Engineer: The target is a YdhG-like domain-containing protein from Gammaproteobacteria, possibly just one domain of it. Its sequence is MKPTIESYLASLADDRQPAMTKLRSAIVNNLPSGFEEIMENMPSYVVPLSLFPAGYHCTPNTPLPFISFASQKNFVALYHFGMYADQELKDWFVAEYPKHMKTKLDMGKSCVRFKKPDQIPFELIAELAARRTVDEWLACYQNVKPR

The starting binder, a helical miniprotein of 80 residues, is MSKKEELRKLVLEKLKIFEKQIPQIKELIKSAHKEGKPFPIFLFLYFAYKQFLVKNGVDMTKEAEEILDEYLKKLFKKYK

Backbone model:
Amino acid sequence: MKPTIESYLASLADDRQPAMTKLRSAIVNNLPSGFEEIMENMPSYVVPLSLFPAGYHCTPNTPLPFISFASQKNFVALYHFGMYADQELKDWFVAEYPKHMKTKLDMGKSCVRFKKPDQIPFELIAELAARRTVDEWLACYQNVKPR
Amino acid sequence: MSKKEELRKLVLEKLKIFEKQIPQIKELIKSAHKEGKPFPIFLFLYFAYKQFLVKNGVDMTKEAEEILDEYLKKLFKKYK
Repeated sequence: MKPTIESYLASLADDRQPAMTKLRSAIVNNLPSGFEEIMENMPSYVVPLSLFPAGYHCTPNTPLPFISFASQKNFVALYHFGMYADQELKDWFVAEYPKHMKTKLDMGKSCVRFKKPDQIPFELIAELAARRTVDEWLACYQNVKPR
Repeated sequence: MSKKEELRKLVLEKLKIFEKQIPQIKELIKSAHKEGKPFPIFLFLYFAYKQFLVKNGVDMTKEAEEILDEYLKKLFKKYK
């Protein structure tokens, strides 16, 4: 039986399940059209191969990711690949975070980490999810440059 | 062994395993350099490796991300 996002969420601990369910809703309800929700190892939102056949050259039939999220041992992780490649988007998110949260932002290149599942800024994440279309993400990804 | 060193050993072990699962990786990186656009491929591989680490039980802490970044930068220099 293939895992579903629903079975994944149902398998989570009691203190993680509500936060992860709300996280899915914040993303799904605000994600622009054209992105596809998939479930491999974690909930993920991708540009389907029908729209971007190039995908991964190193792993055939692997669509370009945009967002994923996971309950990990020590934190809930939100992975937004656009923020790695799109400095304007990252700067916006960093600037907005303290308007929503008293906690210090724990962020890597594309990973935002939330140690306490009751301290996740779902409204900000909803806005983040909405801020780039498929075409904008594709253009950003294809033109990303090292700094 | 310290916790930091144990994490580094574990992460590097997983990264080497995943690299072997991509036999075309050398050609992919060389082609990206030849076309003058290595960073989109670097970013794509970064995401693929991160997904593999998470699948194999590695929390993607700042330290784990740094180890992955260093590994890929070295790989891109090696196959330039």

Where does it sit?

Analyst: Its third helix lies across an aromatic patch formed by the target's Tyr56, Tyr79, Phe81, Tyr84 and Tyr141. The following loop and fourth helix reach a polar edge around target Gln72, Lys73, Lys109 and Arg113. All structures and binding effects here are computed, not measured.

Engineer: What happens with Gln24→Glu, Phe44→Tyr, Phe47→Trp and Asp59→Glu in the binder?

Analyst: Predicted affinity is about unchanged, so the starting design stays. In helix 3, Tyr44 gains hydrogen bonds to target Tyr56 and Thr59, and Trp47 covers more of the patch. In the loop, Glu59 keeps the bonds to target Lys73 and Asn74. But position 24, in helix 2, loses its bond to target Cys58, so gains and losses may cancel.

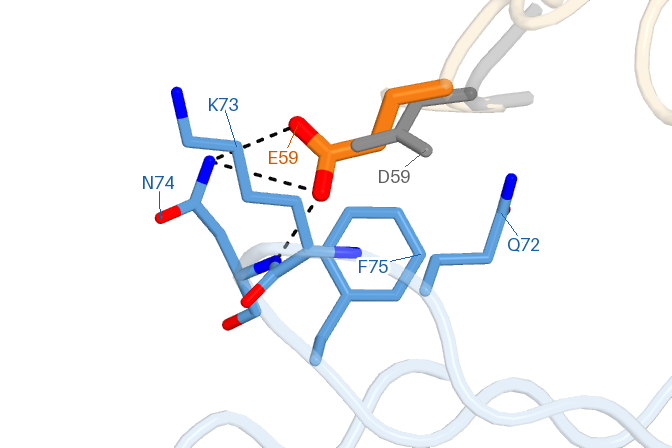
Asp59→Glu beside target Gln72, Lys73, Asn74 and Phe75, with the old side chain gray, the new one orange and target residues blue. Each close-up shows one of several predicted models, with close polar atoms joined by dashes; the text counts only contacts that most of the models share.

Engineer: And Gln24→Asn, Phe44→Leu, Phe47→Tyr and Lys50→Gln?

Analyst: Predicted affinity increases greatly, making this the best design so far. Tyr47 keeps the packing on target Pro65 and Phe81 and adds Ser110. Gln50, a turn along helix 3, stays on target Tyr79 and hydrogen-bonds to Ser110. Leu44 gains a backbone bond to target Tyr56, while Asn24 has no steady partner. Neutral polar groups may suit this rim of the patch, though no single edit can take the credit.

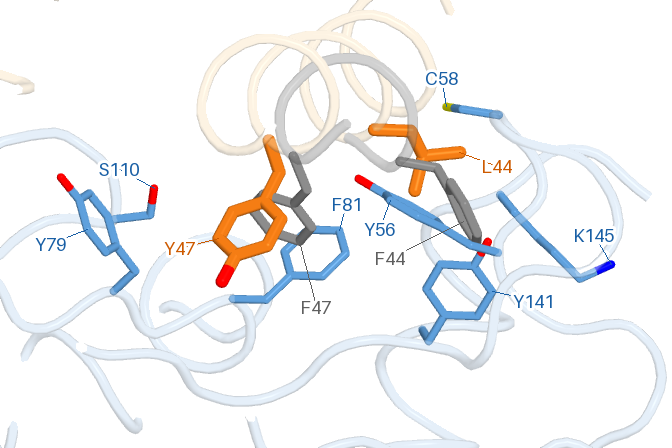
Phe44→Leu and Phe47→Tyr among target Tyr56, Phe81, Ser110 and Tyr141.

Engineer: From there, what about Ile41→Met, Phe42→Tyr, Leu44→Val and Tyr47→Gly, all in helix 3?

Analyst: Predicted affinity decreases, and the edits are dropped. Gly47 has no side chain to cover target Pro65, Phe81 and Ser110, and glycine tends to destabilize helices, so it is the likeliest cause. Met41 also leaves target Pro146, while Val44 keeps the backbone bond and Tyr42 remains peripheral.

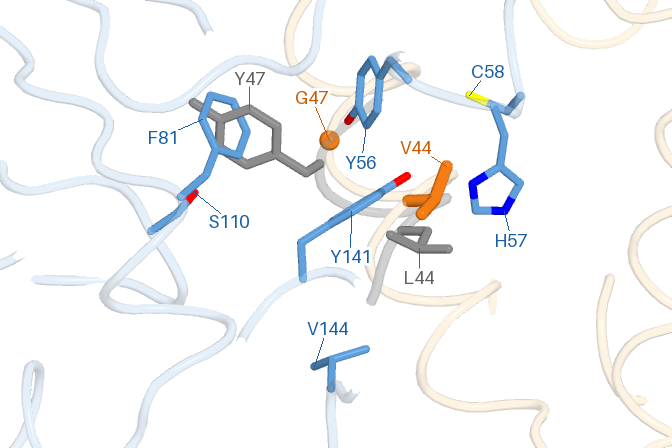
Leu44→Val and Tyr47→Gly near target Tyr56, Phe81, Ser110 and Tyr141.

Engineer: What do Asp59→Arg and Glu65→Leu do?

Analyst: They decrease predicted affinity sharply, and the model cannot place the binder reliably. In the design we keep, Asp59 bonds to the backbone of target Lys73, and Glu65, in helix 4, forms a salt bridge with target Arg113. Removing two acids and adding a base probably suits this positive edge poorly.

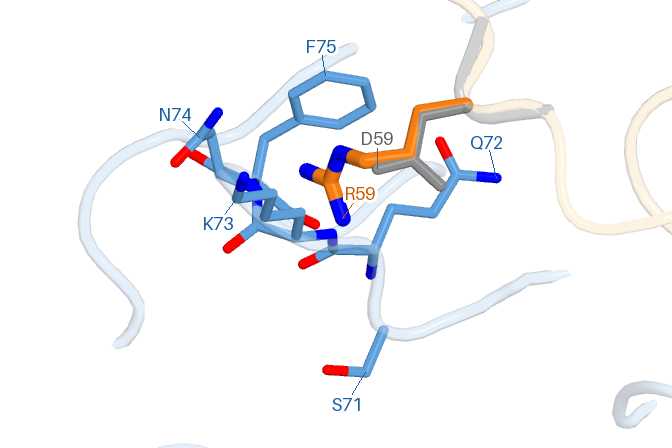
Asp59→Arg, overlaid on the earlier design's pose, near target Gln72, Lys73 and Asn74.

Engineer: How about Leu28→Asn in helix 2, with Gln50→Asn?

Analyst: Predicted affinity decreases, so neither is kept. Asn28 only grazes target His57, where leucine packed. Asn50 retains both of glutamine's contacts, but binder Tyr47 loses target Ser110 and binder Gln51 loses its bond to target Ser68. The cost could come from lost hydrophobic cover or a shifted helix.

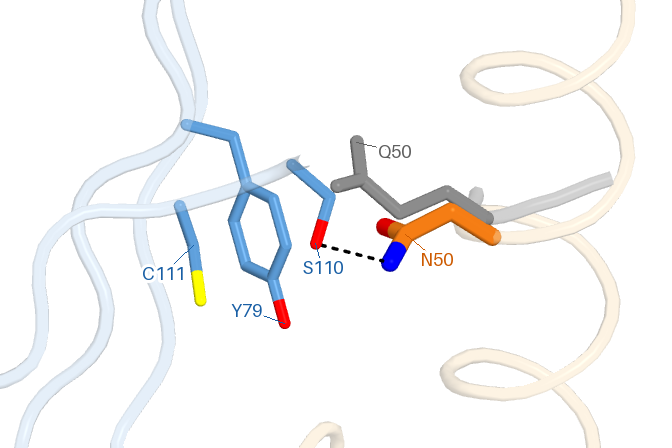
Gln50→Asn beside target Tyr79, Ser110 and Cys111.

Engineer: Suppose we make Ile41→Lys and Asp59→His.

Analyst: There is a large decrease in predicted affinity, and both are discarded. The contacts explain little: Lys41 adds a bond to the backbone of target Val144, and His59 keeps the one to target Lys73. Charge may matter, since the binder again loses an acid and gains a base, this time near target Lys73 and Lys145.

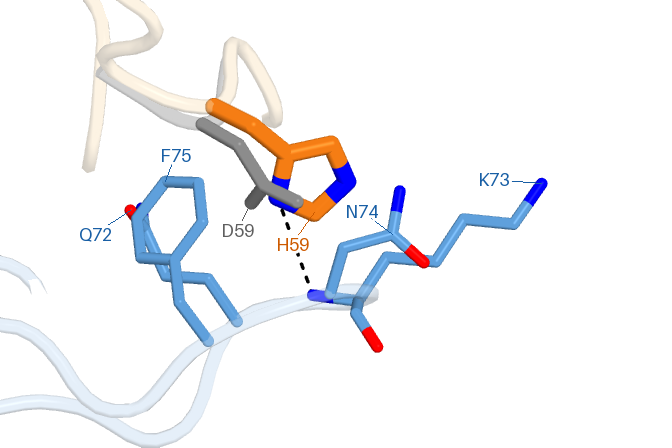
Asp59→His next to target Gln72, Lys73, Asn74 and Phe75.

Engineer: What comes of Tyr47→Gly with Gln50→Lys?

Analyst: Predicted affinity decreases, leaving the best design so far in place. Lys50 trades target Ser110 for a bond to Ser68 and packing on Phe81, but Gly47 hardly reaches the patch. Both designs with glycine here lose ground, which suggests the ring matters.

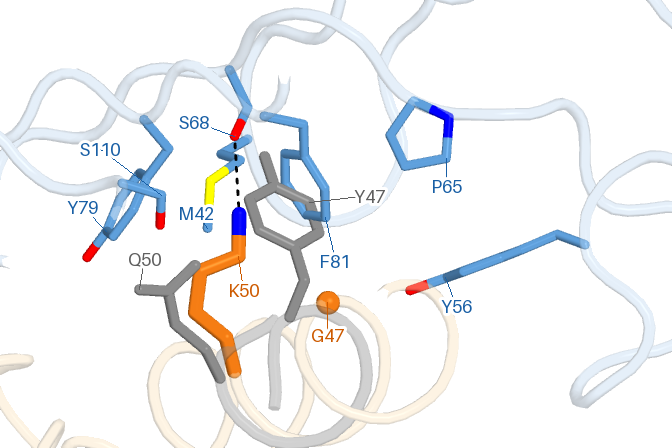
Tyr47→Gly and Lys50 in place of Gln50, near target Pro65, Ser68, Tyr79, Phe81 and Ser110.

Engineer: And Leu43→Ala, Lys55→Ala, Val58→Thr and Asp69→Glu?

Analyst: Predicted affinity holds steady, and nothing is carried forward. In helix 3, Ala43 keeps target Tyr84 but gives up Phe81, Ala85 and Val144, so leucine's bulk looks dispensable. Ala55 still meets target Asn41, and Thr58 stays at the margin in the loop. Glu69, in helix 4, preserves the salt bridge to target Lys109.

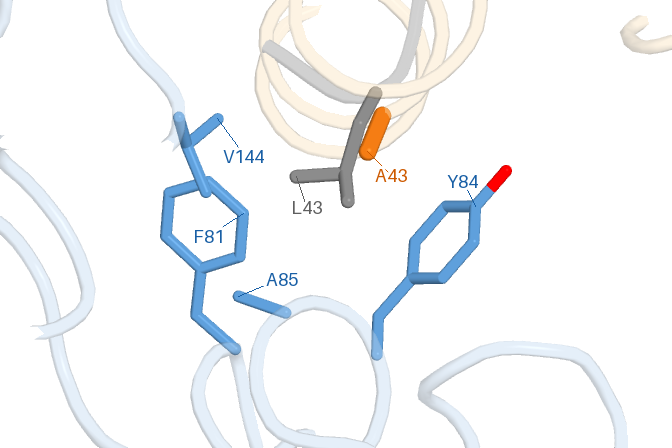
Leu43→Ala facing target Phe81, Tyr84, Ala85 and Val144.

Engineer: What about Phe18→Val in helix 1 and Ile22→Leu in the loop after it?

Analyst: They leave predicted affinity about the same and are not adopted. Val18 loses phenylalanine's packing on target Thr59, but Leu22 picks it up, so one hydrophobic side chain may be standing in for another.

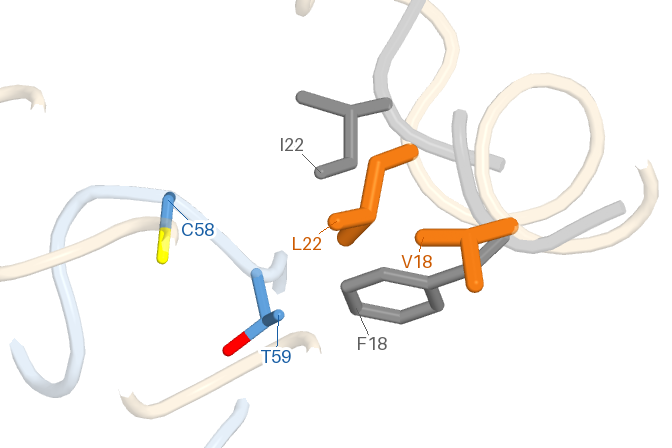
Ile22→Leu and Phe18→Val beside target Cys58 and Thr59.

Engineer: How do Arg8→Lys and Ile41→Val fare?

Analyst: Predicted affinity shows no real change, so we keep the same design. Position 8, in helix 1, has no stable target contact either way, and the shorter Val41 slips off target Pro146. Binder Tyr47 and Gln50 both lose target Ser110, so those contacts may not be essential in themselves.

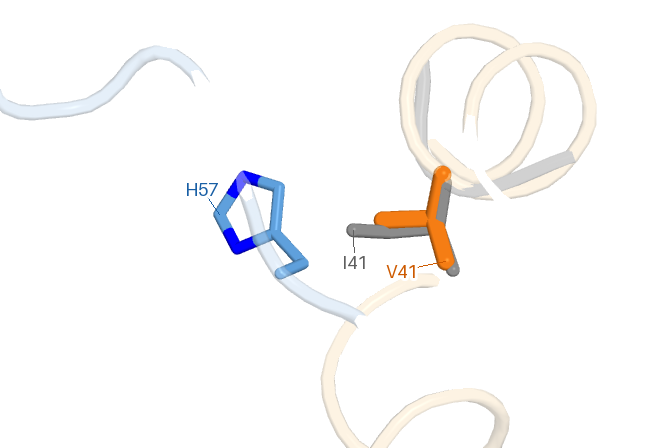
Ile41→Val near target His57, with the old binder superimposed on the new pose.

Engineer: And Leu44→Asp with Ala48→Leu, one helical turn apart?

Analyst: Predicted affinity stays level, and neither edit is retained. Both positions keep their backbone bonds to target Tyr56, and Leu48 adds packing on target Thr59. Burying an acid is usually costly, but Asp44 hydrogen-bonds to target Tyr141, which may compensate.

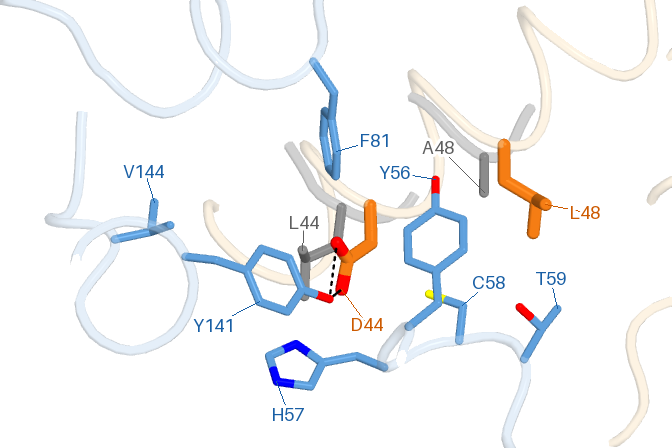
Leu44→Asp and Ala48→Leu near target Tyr56, Cys58, Thr59 and Tyr141.

Engineer: What is the effect of Ile41→Phe, Leu44→Ile, Gln50→Asp and Lys62→Glu?

Analyst: A decrease in predicted affinity, so all are set aside. Phe41 and Ile44 broaden their packing, and Asp50 bonds to target Tyr79 and Ser110. However, Glu62 in helix 4 brings a negative charge near target Asp106, and binder Val54 and Met60 come off target Tyr79. Repulsion and that lost cover could outweigh the gains.

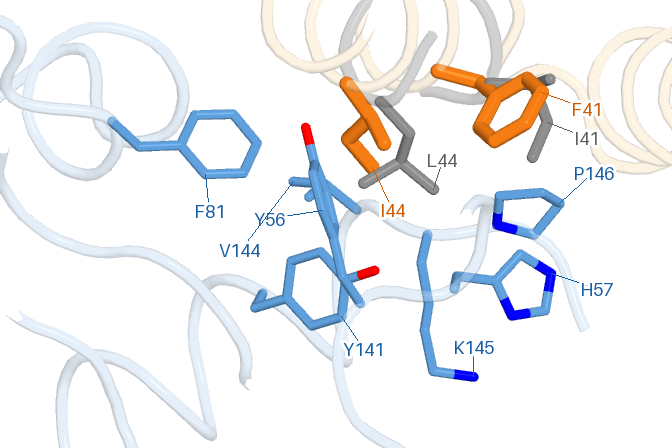
Leu44→Ile and Ile41→Phe among target Tyr56, His57, Phe81, Tyr141 and Pro146.

Engineer: How about Ile22→Tyr and Leu43→Lys?

Analyst: Predicted affinity increases, and this becomes the best design so far. Where isoleucine only brushed target Cys58, Tyr22 packs on Thr59 and Pro60, and binder Asn24 now bonds to the Cys58 backbone. Lys43 sheds some of leucine's packing but stays on target Tyr84 and bonds to its backbone. Lysine's greasy stem and polar tip plausibly suit that spot, although either edit could drive the gain.

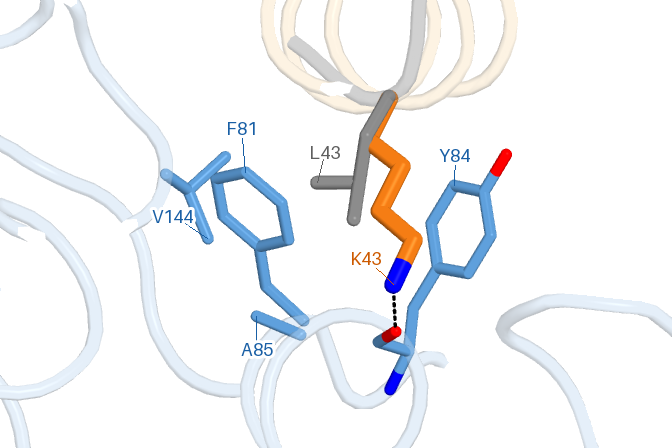
Leu43→Lys beside target Phe81, Tyr84, Ala85 and Val144.

Engineer: On that design, what do Leu44→Tyr and Lys55→Asn do?

Analyst: Predicted affinity barely moves, so they are left out. Tyr44 rearranges the packing but retains the backbone bond to target Tyr56. Asn55 replaces a salt bridge to target Glu40 with a hydrogen bond and adds another to target Asn41, apparently an even trade.

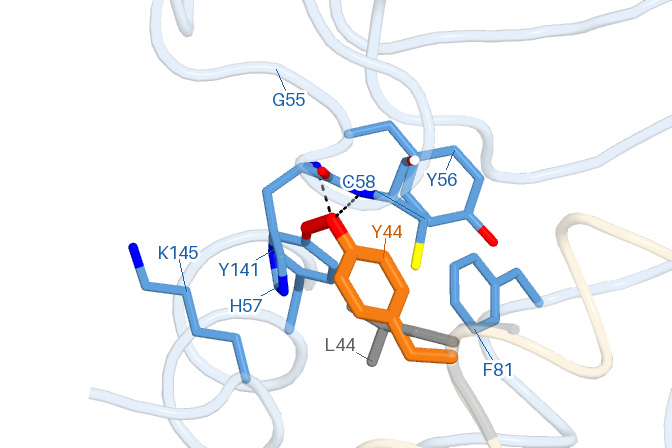
Leu44→Tyr near target Tyr56, His57, Phe81 and Tyr141.

Engineer: And Lys55→Met with Asp69→Asn?

Analyst: Predicted affinity is essentially unchanged, and the best design so far stands. Met55 loses target Glu40 but still packs on Asn41 and Met42, while Asn69 holds target Lys109 with a hydrogen bond. Two salt bridges go at no evident cost, perhaps because water already weakens such surface pairs.

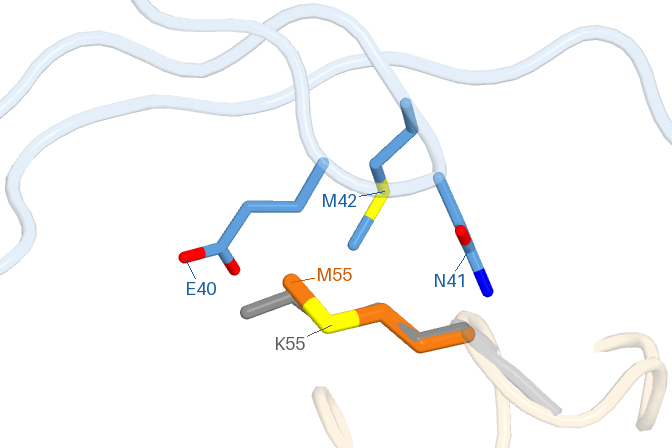
Lys55→Met beside target Glu40, Asn41 and Met42.

Engineer: What happens with Ile41→Glu and Gln51→Met?

Analyst: Predicted affinity increases, and both join the best design so far. Glu41 keeps the packing on target Pro146 and adds a hydrogen bond to His57. Met51, in helix 3, exchanges a bond to target Ser68 for packing on Met42 and Tyr79. An acid beside histidine and a flexible hydrophobic chain on the patch both make chemical sense, but their shares cannot be separated.

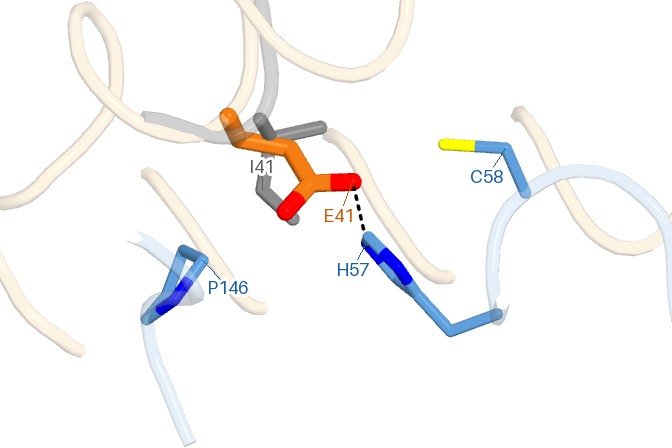
Ile41→Glu near target His57, Cys58 and Pro146.

Engineer: What about Leu28→Ile, Ala32→Glu, Tyr47→Phe and Ala48→Ser?

Analyst: Predicted affinity decreases steeply, so none is kept. Without the hydroxyl, Phe47 loses target Tyr79 and Ser110 while picking up Tyr84. Ser48 bonds to target Tyr56, but alanine's backbone bond and packing there are gone. In helix 2, Ile28 adds target Cys58 and Glu32 remains marginal. Binder Lys43 also loses its bond to target Tyr84, so helix 3 may be seated less well.

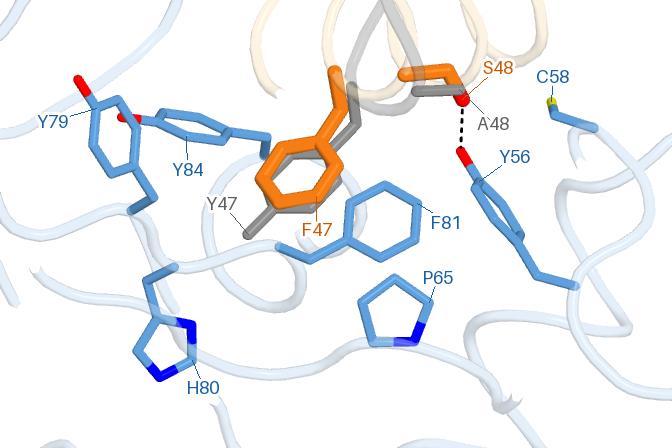
Tyr47→Phe and Ala48→Ser among target Tyr56, Pro65, Tyr79, Phe81 and Tyr84.

Engineer: Which design comes out best overall?

Analyst: The one carrying Ile22→Tyr, Gln24→Asn, Ile41→Glu, Leu43→Lys, Phe44→Leu, Phe47→Tyr, Lys50→Gln and Gln51→Met. Its predicted affinity is far above the starting design's, and its interface is modelled with confidence. Its sequence is MSKKEELRKLVLEKLKIFEKQYPNIKELIKSAHKEGKPFPEFKLLYYAYQMFLVKNGVDMTKEAEEILDEYLKKLFKKYK

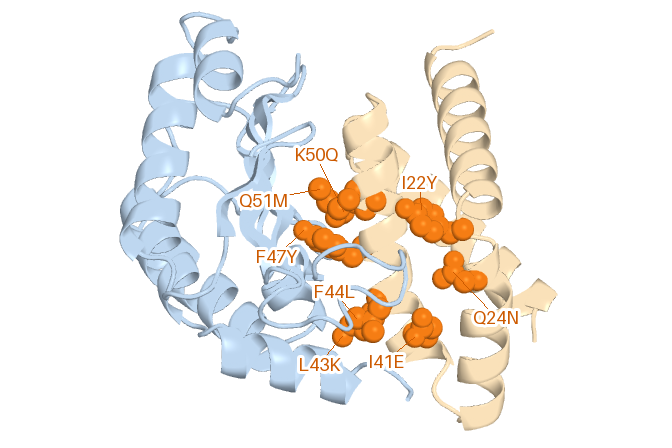
The final complex, with the target pale blue, the binder pale orange and side chains that differ from the start as orange spheres.

Engineer: So what does this target want from a binder?

Analyst: The predictions favor a helix across the aromatic patch, with a ring at binder position 47, preferably tyrosine, over target Pro65 and Phe81. They favor glutamine at 50 and methionine at 51 against target Tyr79. Positions 44 and 48 hold target Tyr56 through the backbone, and 44 accepts varied side chains. Around that core, they favor Glu41 by target His57, Lys43 by Tyr84 and Tyr22 by Thr59 and Pro60, with acids at binder positions 59 and 65 facing the positive edge. Positions 55 and 69 are forgiving.

They disfavor designs with glycine at 47, arginine or histidine at 59, or an acid at 62 near target Asp106. Since the edits come in groups, these preferences are inferences, and extra contacts alone do not ensure higher predicted affinity.